# Editing an antibody against a BolA family protein

The starting design is an antibody Fv, a pair of heavy and light variable domains, set against a BolA family protein from Methylotenera. Every structure and effect here is computed, with outcomes resting on how a prediction model rates the interface, and nothing is measured.

Target sequence: MLSAQQLETYITQNLACDYIKVLGDDGTHFEAVIVSPEFVGKTMIKQHQLVYAALGDRMRAEIHALSMRTLTPEAWLKLQGGN

Starting design: VH: EVQLQQSGPELVQPGASVKISCKTSGYTPTRDIMHWVKQSHGKSLEWIGGILLRNGGTSYKQSFKDKATLTVDKSSSTAYMELNSLTSEDSAVYYCATNNLEYWGQGTLVTVSA VL: DILLTQSPAILSVSPGERVSFSCRASQSVGKFLHWFQQRINGSPRLLIEYAKSLVSGIPSRFSGSGSGTDFTLTINSVESEDIADYYCQQTGSEPATFGSGTKLEIK

This is the structural model for those sequences.
Amino acid sequence: MLSAQQLETYITQNLACDYIKVLGDDGTHFEAVIVSPEFVGKTMIKQHQLVYAALGDRMRAEIHALSMRTLTPEAWLKLQGGN
Amino acid sequence: EVQLQQSGPELVQPGASVKISCKTSGYTPTRDIMHWVKQSHGKSLEWIGGILLRNGGTSYKQSFKDKATLTVDKSSSTAYMELNSLTSEDSAVYYCATNNLEYWGQGTLVTVSA
Amino acid sequence: DILLTQSPAILSVSPGERVSFSCRASQSVGKFLHWFQQRINGSPRLLIEYAKSLVSGIPSRFSGSGSGTDFTLTINSVESEDIADYYCQQTGSEPATFGSGTKLEIK
């Protein structure tokens, strides 16, 4: 069974993350919050593509739905303060 | 295990400045975010600002932009918050905390005397 | 700014009782609601993140539920060490905000 921890491990092995949290109880539907400096200067679509690229082909085939909140480190700090 | 050790309590006069330190030990990733939080006596928590340990980038709550200055010394794994132009309204406990606020320092009491 | 209203301000219960803490947001924050415990003279301690996810090392008697605007923290059998203030925090909308807190007292 695919776990949220396995996804966190795979993503962090291939994408530099300042913070990551993957949620999911059923092994096929997941939600993620991912903070990475590699997202700087990229659109949300390209940020999501980086996450999918970090997942192996095996993992992509097993994930039916992955909802993502992708943030640069600067955006994550701004989220706290609203400036 | 990550531990955050803050500098000791401060008793200061109105108009003075104080600089609080927060040293991380144990696992100390260079990509972490350090947050600073204020708690006035008997009141809730209020986010002040945060700093990216990687590059020193900062963000502040609007009400603290002219009050607080955040810096980091990567070589000593120490983050700092300087509070300027202190008034009695600045008397509070100040905390540092990492990332999603999962690890907290012990707090630094700042008392601004009349 | 999103207002988090915690009610009641004080809960007084006997050991072993089930207790629930309420946090209501002025507008939807999705699942981006987190719970903290703060014992007297202690630092805040993250208990629950993303409404329901129990943080590693937190006793299983704690649980969280809700989404959108109405959230609940539950202790299924209160122990004396649970005497503390409890705060919710939302990170769903800028700026992130904390609730006013609920004090738990043991009779």
């Amino acid at each position: 069974m695919l776990s949220a921890q396995q996804l966190e491990t795979y993503i962090t092995q291939n994408l530099a993350c300042d913070y990551i949290k993957v949620l999911g109880d059923d092994g096929t539907h997941f939600e993620a919050v991912i903070v990475s400096p590699e997202f700087v200067g990229k659109t949300m679509i390209k940020q999501h593509q980086l996450v999918y690229a970090a997942l192996g082909d095996r993992m992509r085939a097993e994930i039916h739905a992955l909802s993502m909140r992708t943030l640069t480190p600067e955006a994550w700090l701004k989220l706290q303060g609203g400036n | 295990e990550v531990q955050l050790q803050q500098s000791g309590p401060e008793l200061v006069q109105p108009g003075a400045s104080v600089k609080i330190s927060c040293k991380t030990s144990g696992y100390t990733p260079t990509r972490d975010i350090m947050h600073w939080v204020k708690q006035s006596h008997g009141k809730s928590l209020e986010w002040i600002g945060g700093i990216l340990l990687r590059n020193g980038g900062t963000s502040y709550k609007q009400s603290f932009k002219d009050k607080a200055t955040l810096t980091v010394d990567k070589s000593s794994s120490t983050a700092y918050m300087e509070l300027n132009s202190l008034t009695s309204e600045d008397s509070a406990v100040y905390y540092c905390a990492t990332n999603n606020l999962e690890y907290w320092g012990q707090g630094t009491l700042v008392t601004v005397s009349a | 700014d999103i207002l988090l209203t915690q009610s009641p301000a004080i809960l007084s219960v006997s050991p072993g009782e089930r207790v629930s803490f309420s946090c209501r947001a002025s507008q939807s924050v999705g699942k981006f609601l987190h719970w903290f415990q703060q014992r007297i003279n202690g630092s805040p301690r993250l208990l629950i993140e993303y409404a329901k996810s129990l943080v590693s090392g937190i006793p299983s008697r704690f649980s969280g539920s809700g989404s959108g605007t109405d959230f609940t923290l539950t202790i299924n059998s209160v122990e004396s060490e649970d005497i503390a203030d409890y705060y919710c925090q939302q990170t769903g909308s800028e700026p992130a905000t904390f609730g006013s807190g609920t004090k738990l007292e043991i009779k």

Numbering runs sequentially along each chain, not by an antibody scheme. Antibody residues are marked heavy or light; all others belong to the target.

The Fv straddles a helix and a set of strands. On the helix, heavy I33, L52 and W47 cover the stretch from P73 to G81, while light CDR-L3 hydrogen-bonds to L79 and Q80. On the strands, light Y50 lies against K21, L23 and V33 and hydrogen-bonds to Y19. Salt bridges join heavy R54 to D18, light E49 to K21 and light K31 to E31.

Each design is compared with the baseline, the best one so far.

## 1. What does heavy N55->H / light A96->S do?

Prediction: The design comes out about level, so the baseline stays.

In CDR-H2, heavy N55 only grazes E74, and histidine finds no lasting partner. In CDR-L3, serine keeps the backbone hydrogen bond to Q80 but not the one to L79. Light T91 also loses its bond to R69, with little net effect.

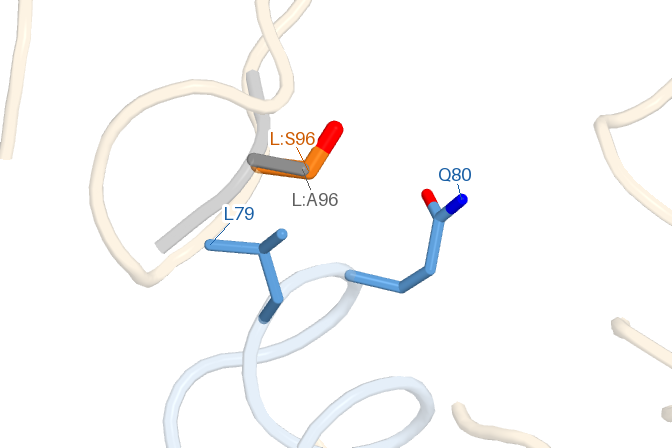
Light A96->S beside target L79 and Q80, with the old side chain gray, the new one orange and target residues blue. Here and below, any dashes link polar atoms that lie close in one sampled model; the text counts only contacts that most of the models share.

## 2. How does light Q89->N fare?

Prediction: It roughly ties with the baseline and is not kept.

Asparagine is one carbon shorter than glutamine, and this CDR-L3 position no longer hydrogen-bonds to Q80. That bond appears dispensable.

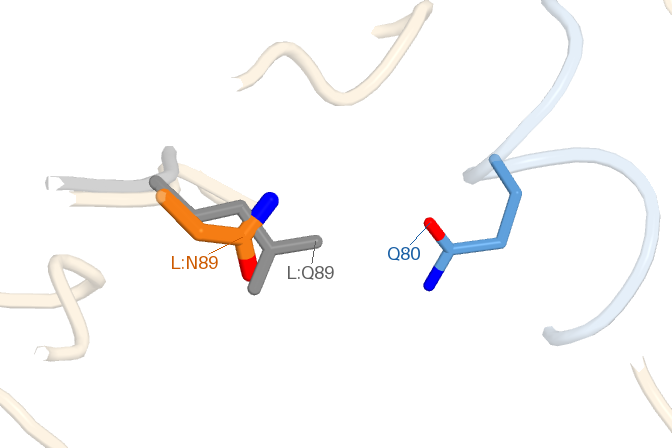
Light Q89->N near target Q80.

## 3. What follows from heavy D32->N / light T91->I?

Prediction: The pair comes out ahead and becomes the baseline.

Light 91 trades a backbone hydrogen bond to R69 for nonpolar contact with W76. In CDR-H1, heavy 32 still only brushes D18, but removing its negative charge may ease repulsion. Heavy I33 now reaches D18, and heavy N99 gains hydrogen bonds involving D18 and W76. Either edit could be responsible.

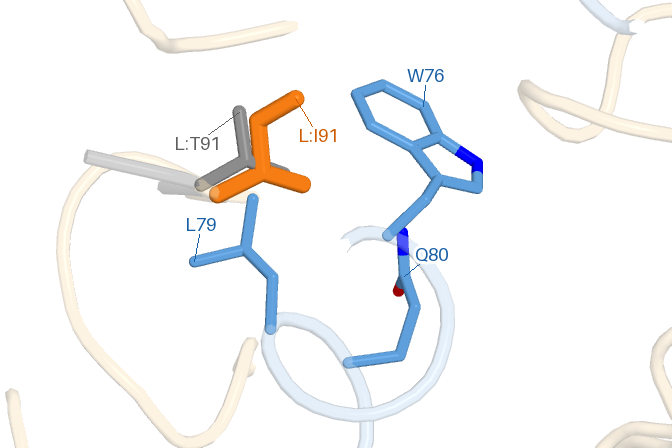
Light T91->I with target W76, L79 and Q80.

## 4. What about light E94->A?

Prediction: Alanine comes out ahead, and the edit is carried forward.

The CDR-L3 glutamate rests against K78, L79 and G82, whereas alanine merely skims the helix end. Shedding a long, charged side chain may let the Fv settle differently. Heavy T30 gains contact with Y19 and heavy N55 bonds to E74, while heavy N99 swaps its earlier hydrogen bonds for a side-chain bond to W76.

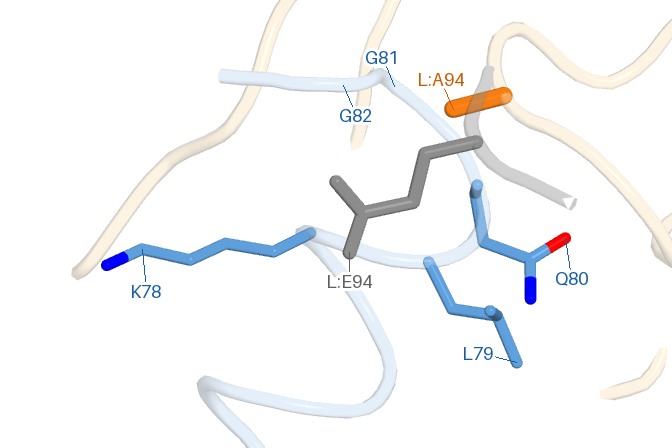
Light E94->A beside target K78 through G82.

## 5. What happens with heavy N100->F / light E49->W / light I91->Y / light A96->T?

Prediction: This design falls far behind.

Phenylalanine in CDR-H3 adds contact with W76, and threonine keeps the Q80 backbone bond. But tryptophan at framework position light 49 gives up the K21 salt bridge and Y19 hydrogen bond, and tyrosine at light 91 loses W76. Added aromatic surface seems a poor exchange for these interactions.

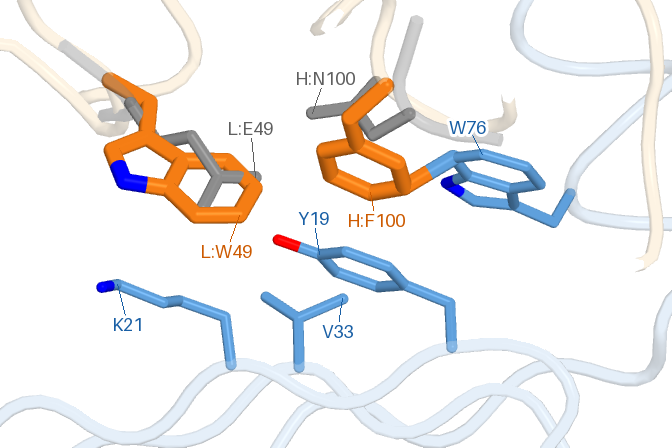
Light E49->W and heavy N100->F with target Y19, K21, V33 and W76.

## 6. Where does heavy P29->L / heavy N99->S / light I91->V / light S93->A land?

Prediction: It lands far behind the baseline.

Heavy N99, in CDR-H3, and light I91 both touch W76, and their shorter replacements do not. Leucine in CDR-H1 loses the proline's contact with D18, while light 93 has no steady partner either way. Uncovering W76 is a plausible cost, though no edit is isolated.

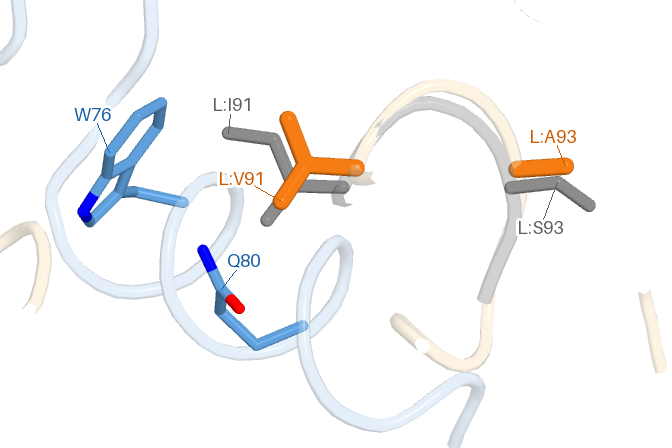
Light I91->V and light S93->A near target W76 and Q80.

## 7. What does heavy P29->S / heavy I33->L change?

Prediction: The pair comes out behind.

Both CDR-H1 positions let go of D18. Leucine, branching farther from the backbone than isoleucine, touches W76 while keeping L77. Heavy N99 shifts from W76 to the D18 backbone, so the new W76 contact may only replace a lost one.

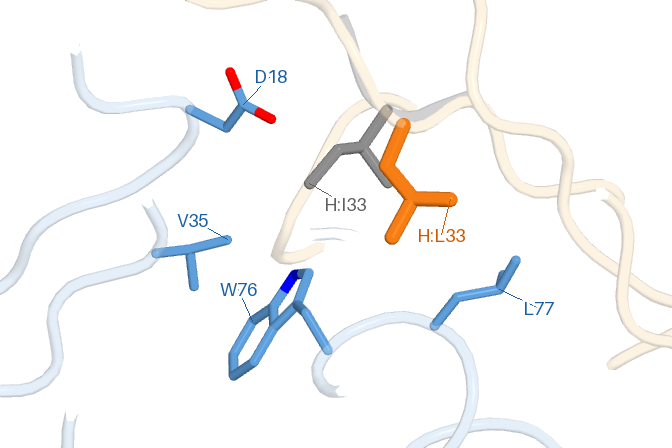
Heavy I33->L among target D18, V35, W76 and L77.

## 8. How does heavy P29->S / light A96->N compare?

Prediction: It also trails the baseline.

Serine again loses D18. Asparagine keeps the backbone bond to Q80 but adds no side-chain bond here. Heavy T30 and I33 slip off Y19 and D18, suggesting a looser fit for CDR-H1.

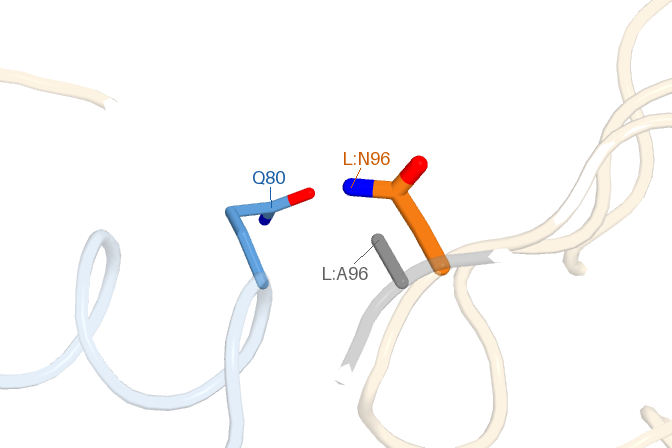
Light A96->N next to target Q80.

## 9. What comes of heavy T30->S / heavy I51->V / heavy N55->K / light Y50->F?

Prediction: The combination finishes far behind.

In CDR-L2, phenylalanine lacks the hydroxyl that bonds to Y19, and it loses L23 too. Heavy S30 drops the threonine's contacts with D18 and Y19. Lysine forfeits the heavy N55 bond to E74 and forms no salt bridge, while heavy 51 stays marginal. Several modest chemical changes probably add up.

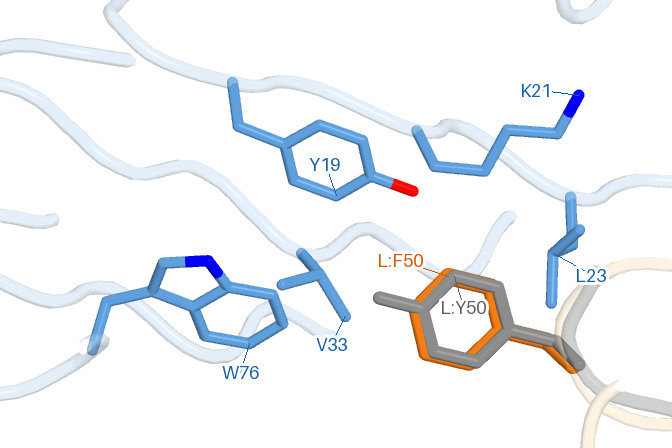
Light Y50->F with target Y19, K21, L23, V33 and W76.

## 10. And heavy N32->Y / heavy I51->M?

Prediction: This pair comes out far behind.

In the current baseline, heavy N32 hydrogen-bonds to D18. Tyrosine makes no steady contact, and neighboring heavy T30 and I33 lose contacts too. Methionine, like isoleucine, only grazes L77. The contacts point toward heavy 32, although an effect of methionine within the antibody remains possible.

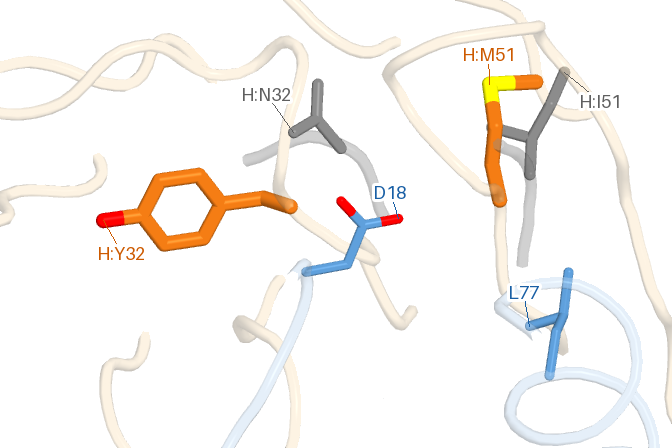
Heavy N32->Y and heavy I51->M near target D18 and L77.

## 11. What is the effect of heavy P29->S / heavy I33->F / heavy I51->D / light S53->E?

Prediction: The baseline stays ahead.

Phenylalanine broadens contact to P73 and W76, but heavy S29 loses D18. In CDR-L2, glutamate gives up the serine's hydrogen bond to K21 and sits near the like-charged D25. Aspartate puts charge at a formerly hydrophobic CDR-H2 position, and adjacent heavy L52 loses L77. Either new charge could offset the extra packing.

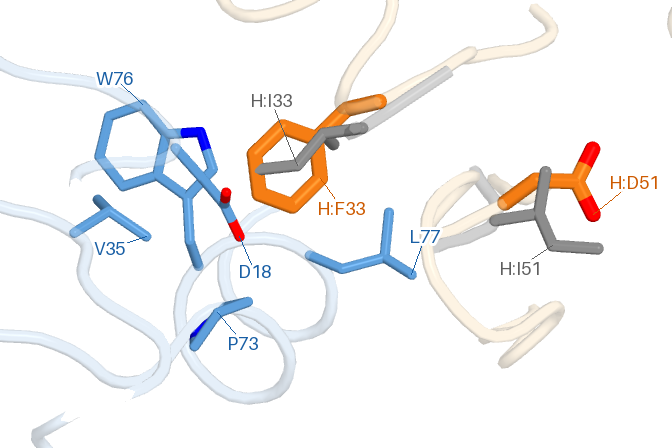
Heavy I33->F and heavy I51->D with target D18, V35, P73, W76 and L77.

## 12. How does heavy T30->W / light Y50->D turn out?

Prediction: It comes out far behind, and the model cannot place the Fv reliably.

The new contacts are therefore unknown. Aspartate removes a ring that covers Y19, K21, L23 and V33, while tryptophan adds bulk where threonine fits against D18 and Y19. Either could upset the fit.

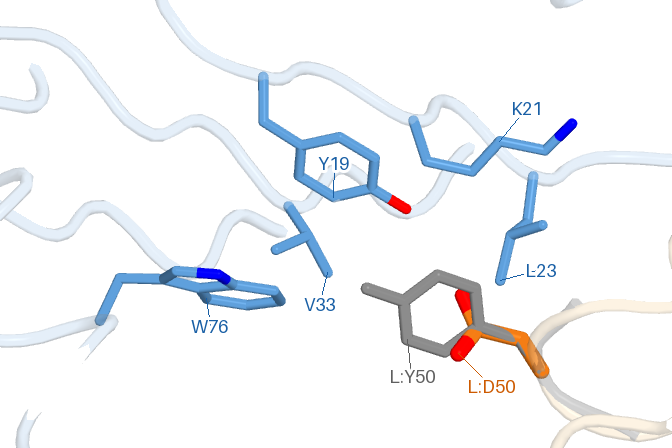
Light Y50->D, laid onto the earlier design's pose, with target Y19, K21, L23, V33 and W76.

## 13. What does light A96->N do alone?

Prediction: On its own, it comes out behind.

Asparagine adds a side-chain hydrogen bond to Q80 alongside the backbone one. Across the interface, however, heavy N32 loses D18 and heavy T30 loses Y19. The local contacts do not explain those distant losses.

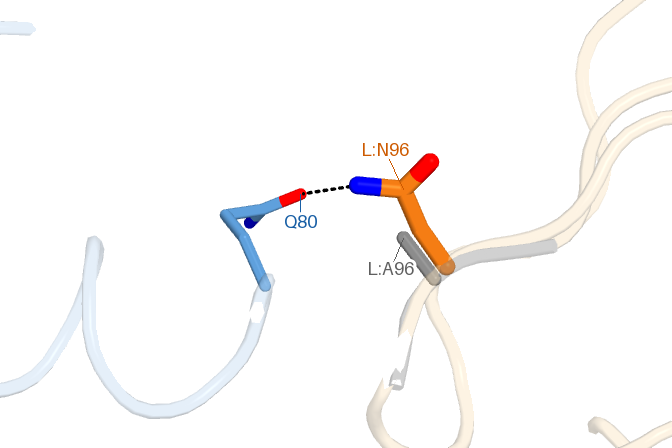
Light A96->N with target Q80.

## 14. What about heavy P29->S / heavy R54->Y?

Prediction: This design ends up behind.

In CDR-H2, arginine forms a salt bridge with D18 and touches P37. Tyrosine instead leans on P73 and hydrogen-bonds to E74. With heavy S29 also leaving D18, the gains on the helix apparently fail to compensate.

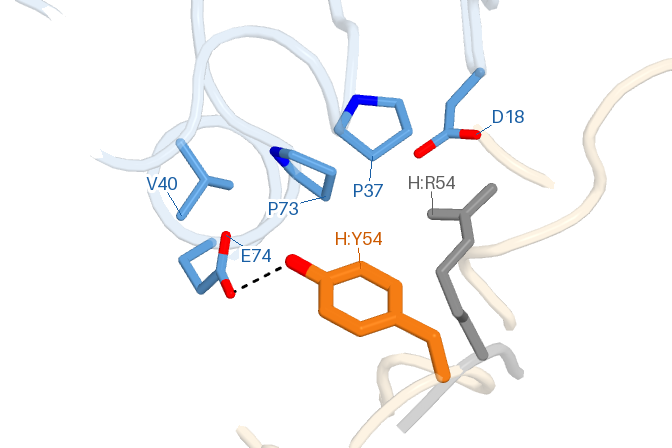
Heavy R54->Y among target D18, P37, V40, P73 and E74.

## 15. Where does heavy P29->N / heavy R54->H / heavy N99->I / light E49->F stand?

Prediction: It stands far behind the baseline.

Histidine loses the salt bridge to D18, and phenylalanine loses the one to K21, though it touches K21 and L23. Heavy I99 leaves W76 and heavy N29 leaves D18. Removing polar anchors from both chains probably outweighs the added nonpolar contact.

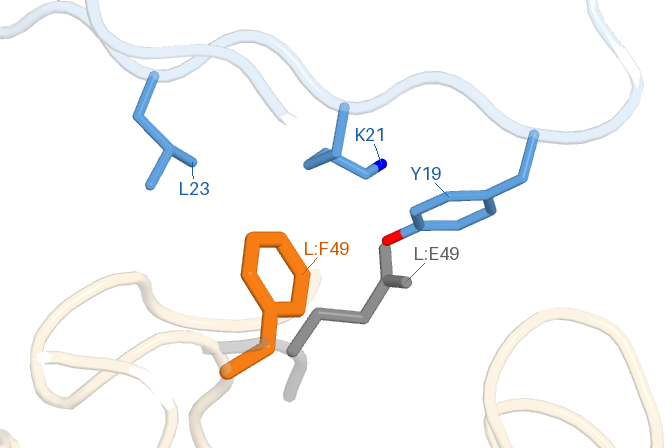
Light E49->F beside target Y19, K21 and L23.

## 16. What happens with heavy P29->S / heavy I33->L / heavy G57->N / light A96->N?

Prediction: The design comes out ahead and becomes the baseline.

In CDR-H2, glycine only skirts L77, while asparagine rests against E74 and hydrogen-bonds to it. Heavy L33 touches W76 and Q80, and light N96 bonds to Q80 through both backbone and side chain. Heavy S29 again loses D18.

The three edits seen before all belonged to designs that fell behind. That makes heavy G57->N a likely contributor, but it is never tested alone, and the edits may depend on each other.

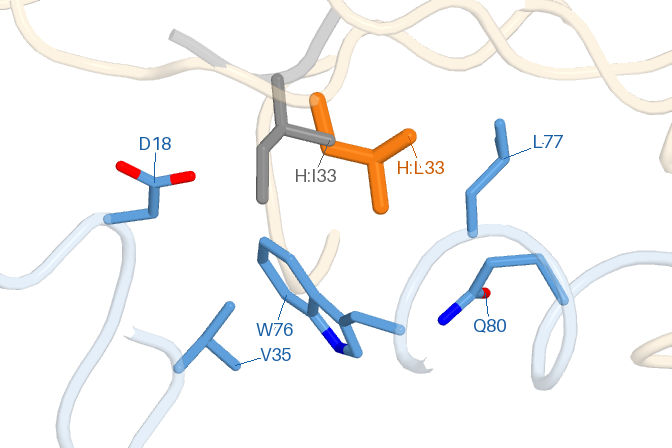
Heavy I33->L with target D18, V35, W76, L77 and Q80.

## The overall best

Design 16 is the best, with a confidently modelled interface, and it comes out far ahead of the start in the prediction. It carries heavy P29->S / D32->N / I33->L / G57->N and light T91->I / E94->A / A96->N.

Final design: VH: EVQLQQSGPELVQPGASVKISCKTSGYTSTRNLMHWVKQSHGKSLEWIGGILLRNGNTSYKQSFKDKATLTVDKSSSTAYMELNSLTSEDSAVYYCATNNLEYWGQGTLVTVSA VL: DILLTQSPAILSVSPGERVSFSCRASQSVGKFLHWFQQRINGSPRLLIEYAKSLVSGIPSRFSGSGSGTDFTLTINSVESEDIADYYCQQIGSAPNTFGSGTKLEIK

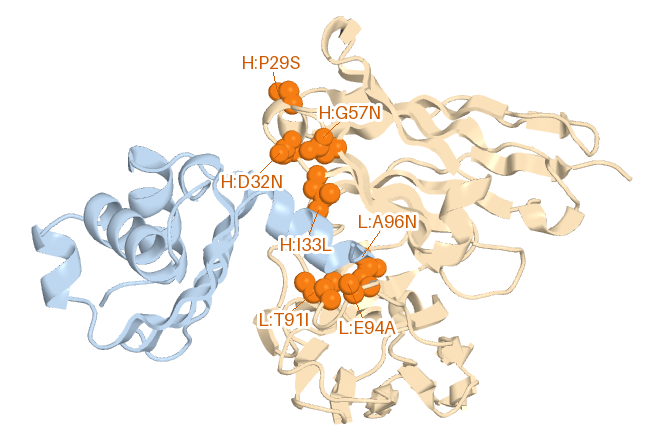
The final complex, with the target pale blue, the antibody pale orange and side chains that differ from the start as orange spheres.

## What this target wants

On the strands, the predictions favor specific polar partners. D18 takes a neutral amide at heavy 32, arginine at heavy 54 and a backbone-directed bond from heavy N99. Y19 and K21 suit glutamate at light 49 and tyrosine at light 50, whose ring also covers L23 and V33. Light K31 pairs with E31.

On the helix, they favor nonpolar cover from heavy L33, L52 and W47, with asparagines at heavy 55 and 57 facing E74. Light 96 bonds to Q80 through its backbone in every variant tried there, while asparagine appears in the best design but falls behind alone. At light 94, small, neutral alanine is preferred to glutamate, the only gain traced to a single edit. Isoleucine at light 91 arrives in a successful pair, though its W76 contact does not persist to the end.

The predictions argue against trading salt bridges for aromatic rings, replacing light Y50, putting bulky rings at heavy 30 or 32, or placing an acid near D25. These cautions come from combined edits, so they apply more firmly to the combinations than to any one residue.